# Designing an antibody Fv against a Paenibacillus DUF2653 domain-containing protein

Target, the DUF2653 domain-containing protein from Paenibacillus: MRLSEQEIINAICMHLAERKQLQPTQIEVEMMWDEDYGFSAEVHSEGRSYIIIASTIKEAIARYMLTQHNVEVISEQIHLQLNEEIVADIIYN

Starting Fv, heavy-chain and light-chain variable domains: VH: EVKLVESGGDLVKPGGSLKLSCAASGFTISNYWMSWVRQTPDKRLEWVATIFPGSGDTYYPDSVKGRFTISRDNAKNTLYLQIDSLKSEDTAIYFCARSDDDEGMDYWGQGTSVTVSS VL: DIVMTQSPATLSVTPGDRVSLSCRASQTILSNLHWYQQKSHESPRLLIKFVSELESGIPSRFSGSGSGSDFTLSINSVEPEDVGVYYCQNTLYARYTFGGGTKLEIK

The two are predicted to dock like this:
């Protein structure tokens, strides 16, 4: 199964909104990849900006998979990829 | 009430190994970012390890990578730091600390003292 | 590594003084900057997170400001209980670095 960049952004917004008691529409997310830091996202919320790392992105995806698709996944099954856009592959072994 | 208690600090020789423990109560450690931070004799603070919630991904600064191993036992609600190939520069008070995501570290233990001396 | 530089190293003040402690990052760290107080023989205590958000239970005389790479901790009216060492912390990309600390003393 593959999540598009927009689906990953939605997962992050839902995750952070719940934790911070905001609406998902109050959170702006830009996905990033860097040779030194790997996958990350810049988050703009409540008048400030900060960076979340791949582990937080995968936590958001896992929650999204549970709440939206009723599927339990663990971090080892979630693979971020840089294609034409950033995607997440969920791989069962 | 959140509480963190470190133990296992000792006087050890260079090249030796030591395992530190941090017993947590009042919260579930697998739900939080758990870190080890050391304070050297000159009072500088240095982060040395983090283990992440859920999956347990781990991060280390380059200065200790390969020698330090953070781990946890979720059943015992206990955090560990294995320190191998001890050097004199590892002499410090070692604190465990909790944070919620990449926020600040809101709870710290009292620390356990490690002295590396020949 | 992102180097955090704090100044001054020591600050001696009279109770009631307004003080400012400086913290500079070697590159931009956005809002990933937190402040701690450590009193003698104690563990560090979180004061301020994300530049300016006071932690629960911290007196309102403490405030934080700054952006990018230049940050300030301010104490509106210093009290004798504020004696200790103050550290700033960078958390960008979960690669934490601390400043060297500013020791606050009462004359």
């Amino acid at each position: 199964m593959r999540l598009s960049e927009q689906e990953i952004i939605n997962a992050i917004c839902m995750h952070l909104a719940e934790r911070k008691q905001l609406q998902p529409t109050q959170i702006e997310v830009e996905m990033m990849w860097d040779e030194d830091y790997g996958f990350s996202a810049e988050v703009h919320s409540e008048g400030r900006s900060y960076i979340i790392i791949a582990s937080t992105i995968k936590e958001a995806i896992a929650r999204y998979m549970l709440t939206q698709h009723n599927v339990e996944v663990i971090s080892e099954q979630i693979h971020l990829q840089l294609n034409e856009e950033i995607v997440a592959d969920i791989i069962y072994n | 009430e959140v509480k963190l208690v470190e133990s296992g600090g000792d006087l050890v020789k260079p090249g030796g190994s030591l395992k530190l423990s941090c017993a947590a109560s009042g919260f579930t450690i697998s739900n939080y970012w758990m870190s080890w931070v050391r304070q050297t004799p000159d009072k500088r603070l240095e982060w040395v390890a983090t283990i992440f919630p859920g999956s347990g991904d781990t991060y280390y600064p380059d200065s200790v990578k390969g020698r330090f191993t953070i781990s946890r036992d979720n059943a015992k609600n206990t955090l560990y730091l294995q320190i191998d190939s001890l050097k004199s520069e590892d002499t410090a008070i070692y604190f465990c600390a909790r944070s919620d995501d990449d926020e600040g570290m809101d709870y710290w233990g009292q620390g356990t003292s490690v002295t590396v001396s020949s | 590594d992102i180097v955090m530089t704090q100044s001054p190293a020591t600050l001696s003040v009279t109770p009631g003084d307004r003080v400012s402690l400086s913290c500079r990052a070697s590159q931009t760290i956005l809002s990933n900057l937190h402040w701690y107080q450590q009193k003698s023989h104690e563990s560090p205590r979180l004061l301020i997170k994300f530049v300016s958000e006071l932690e629960s239970g911290i007196p309102s005389r403490f405030s934080g400001s700054g952006s990018g790479s230049d940050f300030t901790l301010s104490i509106n009216s210093v009290e004798p209980e504020d004696v200790g060492v103050y550290y700033c912390q960078n958390t960008l990309y979960a690669r934490y670095t601390f400043g060297g600390g500013t020791k606050l003393e009462i004359k």

The site combines helical residues of the target (Arg19, Lys20, Ser55 and Thr56) with strand residues (Met32, Tyr37, Ser40, Glu42 and Arg48 through Ile53). In the starting design, acidic CDR-H3 residues pair with target Arg19 and Lys20, CDR-H1 and CDR-H2 cover Ile53 and Ser55, and the light-chain loops lie along the strands.

All structures and effects described here come from computational prediction, and none has been measured. Each mutant is built on and compared with the reference, meaning the best design so far. Residues are numbered sequentially along each chain, with no antibody numbering scheme.

## 1. Heavy-chain Tyr59Trp

The predicted annotation for Tyr59Trp is affinity-neutral. In CDR-H2, the tyrosine rests against target Ile53, whereas the larger tryptophan finds no lasting contact. Light-chain Tyr93 picks up Ile53 instead, which may offset the loss. The starting design remains the reference.

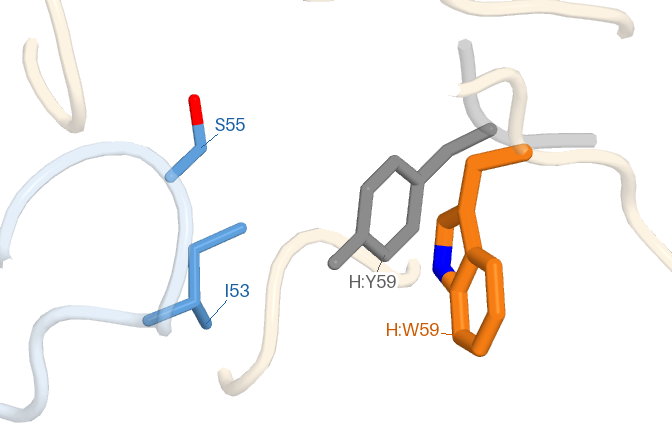
Heavy-chain Tyr59Trp beside target Ile53 and Ser55, with the old side chain in gray, the new one in orange and target residues in blue. Dashes in these pictures mark polar contacts in a single prediction; the text counts only contacts that most of the models share.

## 2. Heavy-chain Asp101Thr

The Asp101Thr mutant is predicted to bind about as strongly as the reference. This CDR-H3 aspartate forms a salt bridge with target Arg19 but also sits near the like charge of target Glu59. Threonine still touches Arg19 and gives up both the attraction and the repulsion, which plausibly cancel. Asp101 stays.

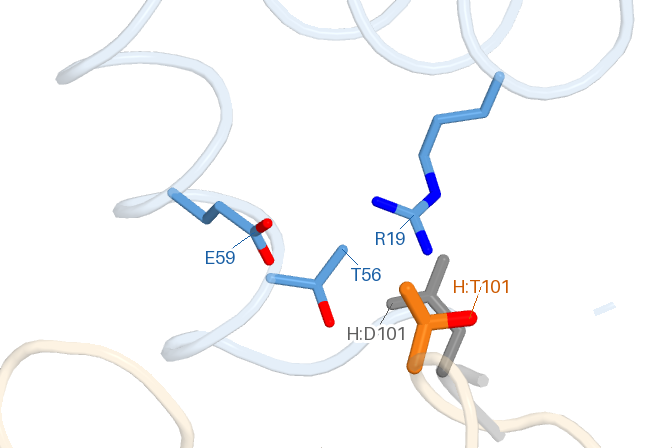
Heavy-chain Asp101Thr with target Arg19, Thr56 and Glu59.

## 3. Light-chain Tyr93Asn

Predicted affinity for Tyr93Asn drops sharply. The CDR-L3 tyrosine lies across target Tyr37, Ser40 and Ile51, and with asparagine the complex can no longer be modelled reliably. There are no new contacts to compare, but a short polar side chain probably cannot cover this largely hydrophobic patch. The mutation is discarded.

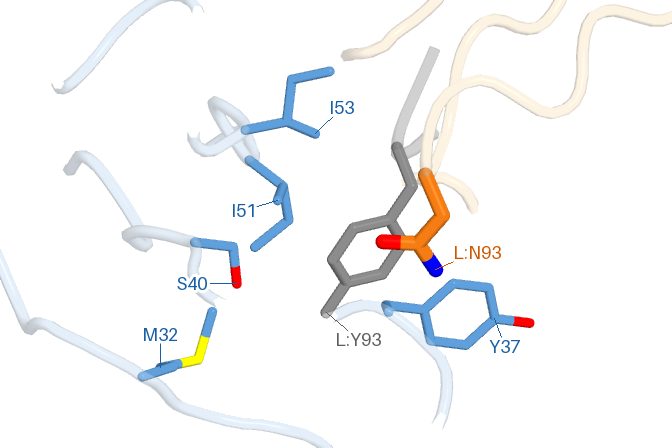
Light-chain Tyr93Asn with target Met32, Tyr37, Ser40, Ile51 and Ile53.

## 4. Light-chain Phe50Tyr

In the Phe50Tyr mutant, the modelled association with the target is about as strong as in the reference. Either ring at this CDR-L2 position sits against target Arg48 and Tyr50, so the added hydroxyl seems dispensable. Light-chain Asn32 gains a hydrogen bond to the backbone of target Ile51, without evident benefit. Phe50 is retained.

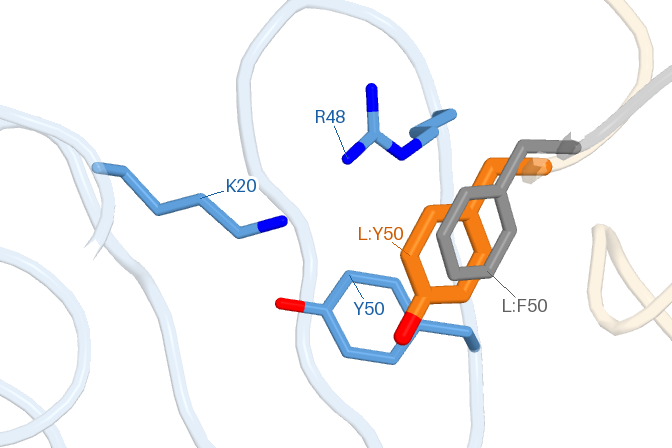
Light-chain Phe50Tyr with target Lys20, Arg48 and Tyr50.

## 5. Light-chain Tyr93Val

Relative to the reference, Tyr93Val is predicted to disfavor complex formation, though less severely than asparagine. Again the binding geometry is too uncertain to read. Valine is hydrophobic but short, which suggests that spanning target Tyr37, Ser40 and Ile51 also takes reach. The reference is unchanged.

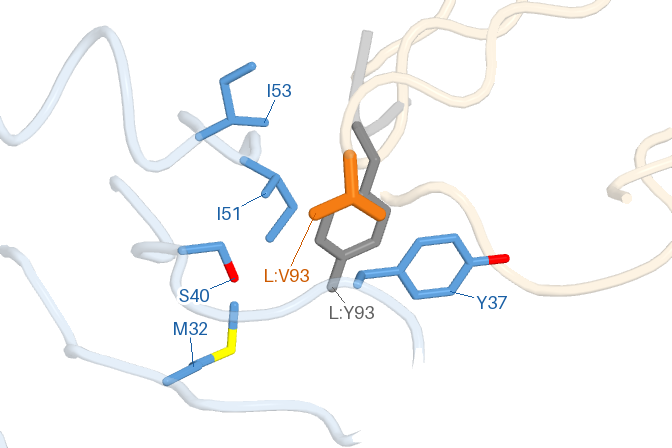
Light-chain Tyr93Val with target Met32, Tyr37, Ser40, Ile51 and Ile53.

## 6. Heavy-chain Asp101Glu

Asp101Glu is predicted to be affinity-enhancing. Glutamate keeps the salt bridge to target Arg19 and no longer sits close to Glu59. One methylene longer, it also contacts target Ile52 and Thr56 and forms hydrogen bonds with Thr56 and the Ile53 backbone. Nearby, heavy-chain Phe52 trades target Ile53 for Thr56 and Glu59, and heavy-chain Tyr59 gains a hydrogen bond to target Ser55.

Threonine also escapes the repulsion but brings no gain, so the likely advantage is keeping the charge while placing it better. This mutant becomes the reference.

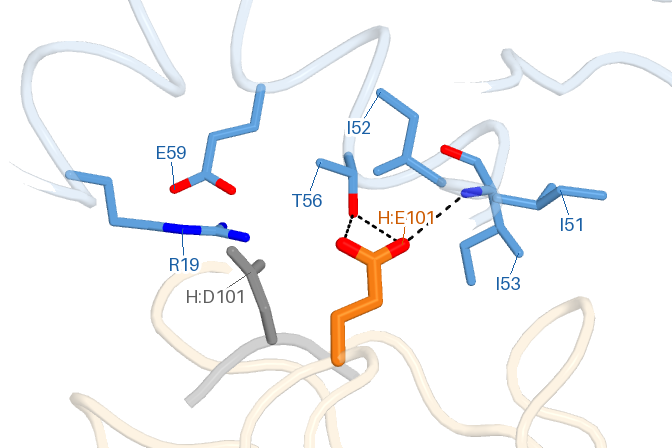
Heavy-chain Asp101Glu with target Arg19, Ile51, Ile52, Ile53, Thr56 and Glu59.

## 7. Heavy-chain Phe52Tyr

The Phe52Tyr mutant is expected to bind much as the reference does. The CDR-H2 phenylalanine touches target Ser55, Thr56 and Glu59. Tyrosine stays against the first two and forms hydrogen bonds with their backbones and with the Thr56 and Glu59 side chains. These bonds may only repay the cost of displacing water. Light-chain Lys49 also comes near the like charge of target Arg48. The mutation is not kept.

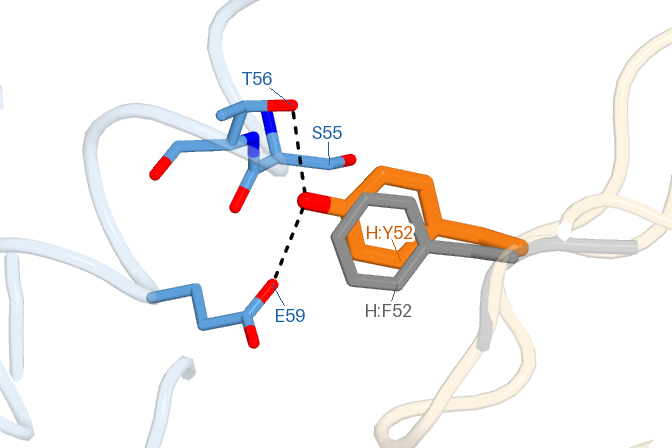
Heavy-chain Phe52Tyr with target Ser55, Thr56 and Glu59.

## 8. Light-chain Leu92Ile and Tyr93Arg

Predicted affinity for the Leu92Ile and Tyr93Arg double mutant stays about the same. In CDR-L3, isoleucine preserves leucine's contact with target Ile51. Arginine reaches target Tyr37 and Ile51 but not Ser40, and light-chain Arg95 loses its contact with Tyr37.

Compared with asparagine and valine, arginine's long side chain may be a better substitute for the ring. The two mutations are not tested separately, so that reading is tentative. Neither is carried forward.

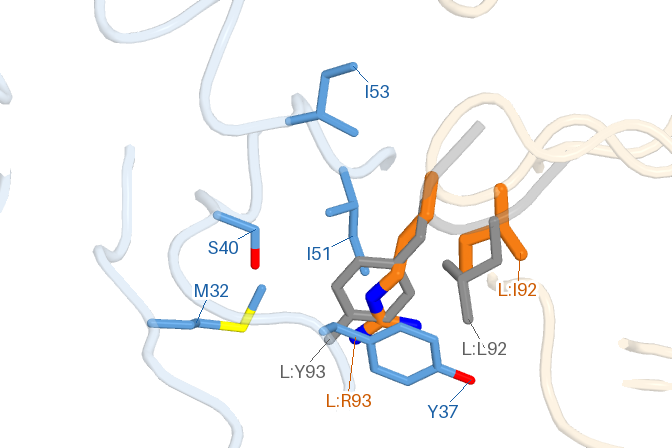
Light-chain Leu92Ile and Tyr93Arg with target Met32, Tyr37, Ser40, Ile51 and Ile53.

## 9. Light-chain Asn32Gln

In the Asn32Gln mutant, the computed association with the target is far stronger than in the reference. Both amides at this CDR-L1 position lie against target Tyr50, but glutamine also forms a hydrogen bond with the Ile51 backbone. Light-chain Ser31 adds a hydrogen bond to target Ser49, while light-chain Lys49 sits near target Arg48.

The longer side chain may reach the strand's backbone with less strain. Asn32 makes a similar bond in the Phe50Tyr mutant with no gain, so that bond alone is unlikely to explain the effect. This mutant is the new reference.

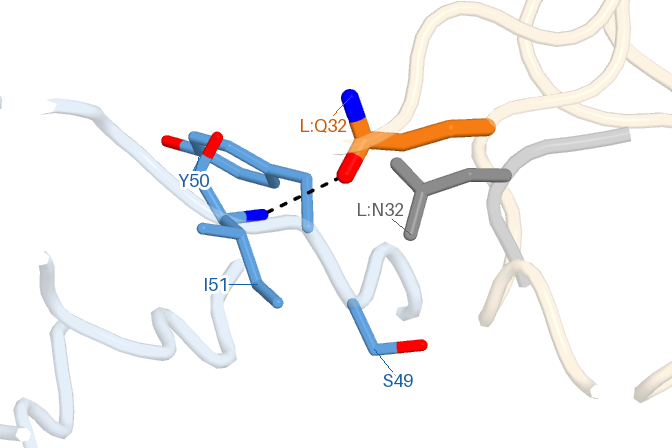
Light-chain Asn32Gln with target Ser49, Tyr50 and Ile51.

## 10. Light-chain Ser52Asn

Ser52Asn seems to leave predicted complex formation unaffected. Neither serine nor asparagine at this CDR-L2 position makes a persistent contact with the target, as fits a neutral exchange of small polar residues. The reference keeps serine.

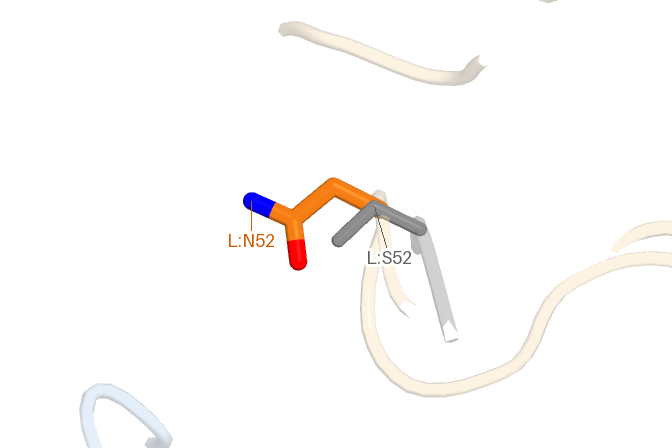
Light-chain Ser52Asn, with no target residue near enough to show.

## 11. Heavy-chain Ser30Thr

The prediction for Ser30Thr is affinity-neutral. This CDR-H1 position has no regular contact with the target before or after the mutation. Light-chain Tyr93 loses touch with target Ser40 at no apparent cost. The mutation is set aside.

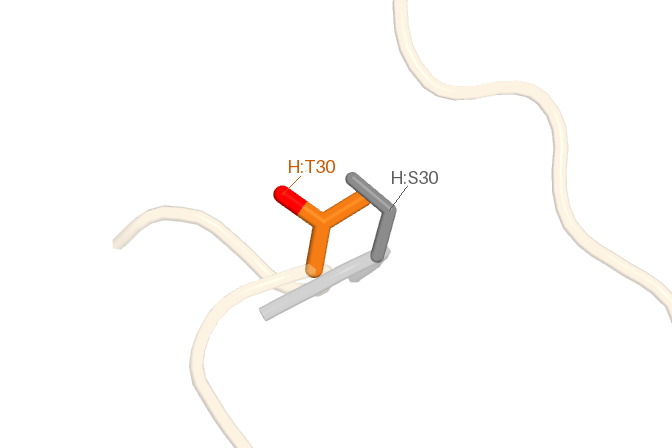
Heavy-chain Ser30Thr, with no target residue within drawing range.

## 12. Light-chain Ser31Thr

The Ser31Thr mutant is predicted to bind about as well as the reference. In CDR-L1, Ser31 pairs backbone to backbone with target Ser49, and its hydroxyl also bonds to that residue's backbone. Threonine preserves both interactions, losing only a further bond made by the binder's backbone. Ser31 stays.

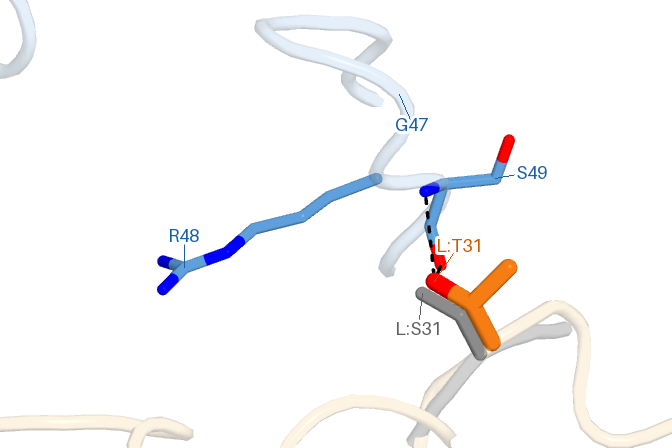
Light-chain Ser31Thr with target Gly47, Arg48 and Ser49.

## 13. Heavy-chain Asp57Gln

Predicted affinity for Asp57Gln is essentially unchanged. Glutamine keeps this CDR-H2 position's hydrogen bond to target Ser55, though it fits less closely, so the charge appears unnecessary. Heavy-chain Glu101 shifts from lying against target Arg19 toward Ile52, Ile53 and Thr56. Those contacts also appear when Glu101 is introduced, and seem to come and go between models. Asp57 is retained.

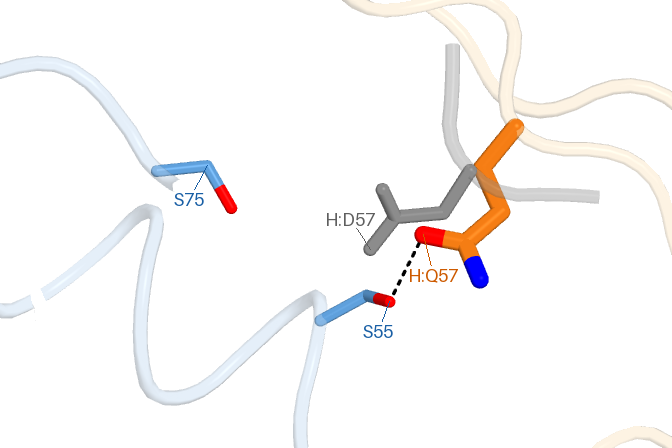
Heavy-chain Asp57Gln with target Ser55 and Ser75.

## 14. Heavy-chain Ser99Gly and light-chain Ser52Asn

In the mutant combining Ser99Gly and Ser52Asn, the modelled association is stronger than in the reference. Neither position holds a contact with the target, before or after. Elsewhere, heavy-chain Asp100 gains a salt bridge to target Lys20, heavy-chain Trp33 meets target Arg19, and heavy-chain Glu101 leans on target Ile52 instead of Arg19.

Ser52Asn alone is neutral on the same reference, which points to Ser99Gly, although a joint effect is possible. Glycine may let CDR-H3 bend to present its acidic residues better. Both mutations enter the reference.

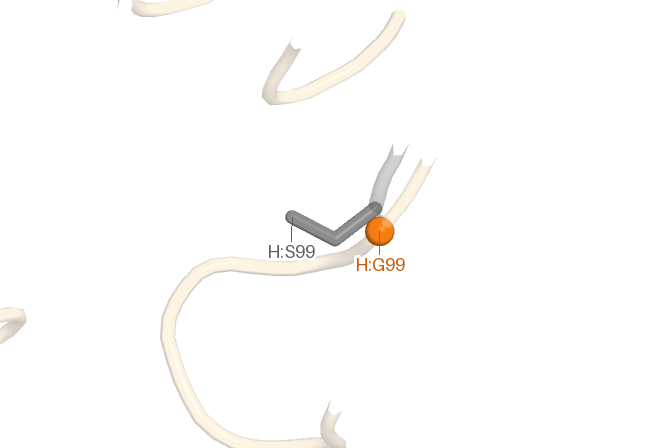
Heavy-chain Ser99Gly, with no target residue close enough to appear.

## 15. Light-chain Ser31Ala

Relative to the reference, Ser31Ala is predicted to disfavor complex formation. Alanine only grazes target Arg48 and Ser49, and all of serine's hydrogen bonds to Ser49 disappear. Salt bridges from heavy-chain Asp100 to target Lys20 and from heavy-chain Glu103 to target Arg48 also go, as does the contact between light-chain Leu30 and target Glu42. Heavy-chain Tyr59 gains a contact with target Ser55.

Since threonine is tolerated, the hydroxyl probably helps hold the loop against the strand. The mutation is discarded.

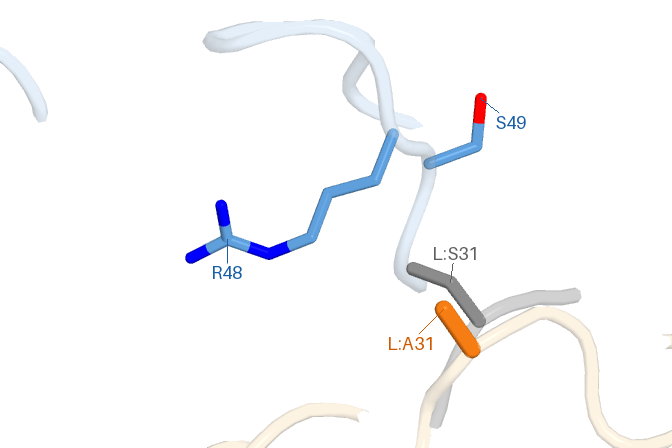
Light-chain Ser31Ala with target Arg48 and Ser49.

## The final design

The best design is mutant 14, which carries heavy-chain Ser99Gly and Asp101Glu with light-chain Asn32Gln and Ser52Asn. Its interface is modelled with confidence, and its predicted binding is far stronger than that of the starting design.

Final sequence: VH: EVKLVESGGDLVKPGGSLKLSCAASGFTISNYWMSWVRQTPDKRLEWVATIFPGSGDTYYPDSVKGRFTISRDNAKNTLYLQIDSLKSEDTAIYFCARGDEDEGMDYWGQGTSVTVSS VL: DIVMTQSPATLSVTPGDRVSLSCRASQTILSQLHWYQQKSHESPRLLIKFVNELESGIPSRFSGSGSGSDFTLSINSVEPEDVGVYYCQNTLYARYTFGGGTKLEIK

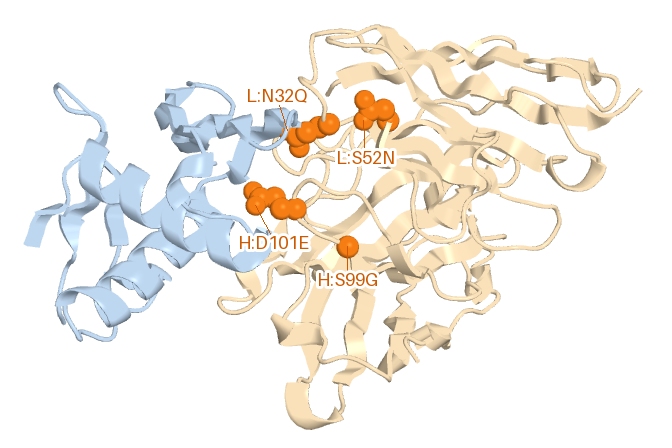
The final complex, with the target in pale blue, the binder in pale orange and side chains that differ from the start as orange spheres.

## What the target wants from a binder

Along the target strand from Ser49 to Ile51, the predictions favor backbone recognition: a small hydroxyl side chain at light-chain 31 and glutamine at light-chain 32. Beside it, they favor an aromatic ring at light-chain 50 against target Arg48 and Tyr50. Light-chain 93 appears to need a long side chain over target Tyr37 and Ile51, with tyrosine the best-supported choice.

Facing target Arg19, Lys20 and Arg48, the models favor an acidic CDR-H3 across heavy-chain 100 to 103. Glutamate suits position 101, where it bridges to Arg19 while staying clear of Glu59, and glycine at 99 probably helps the loop settle.

The predictions argue against short side chains at light-chain 93 and against losing the hydroxyl at light-chain 31. They show no reward for extra bulk at heavy-chain 59, or for added hydroxyls on the rings at heavy-chain 52 and light-chain 50.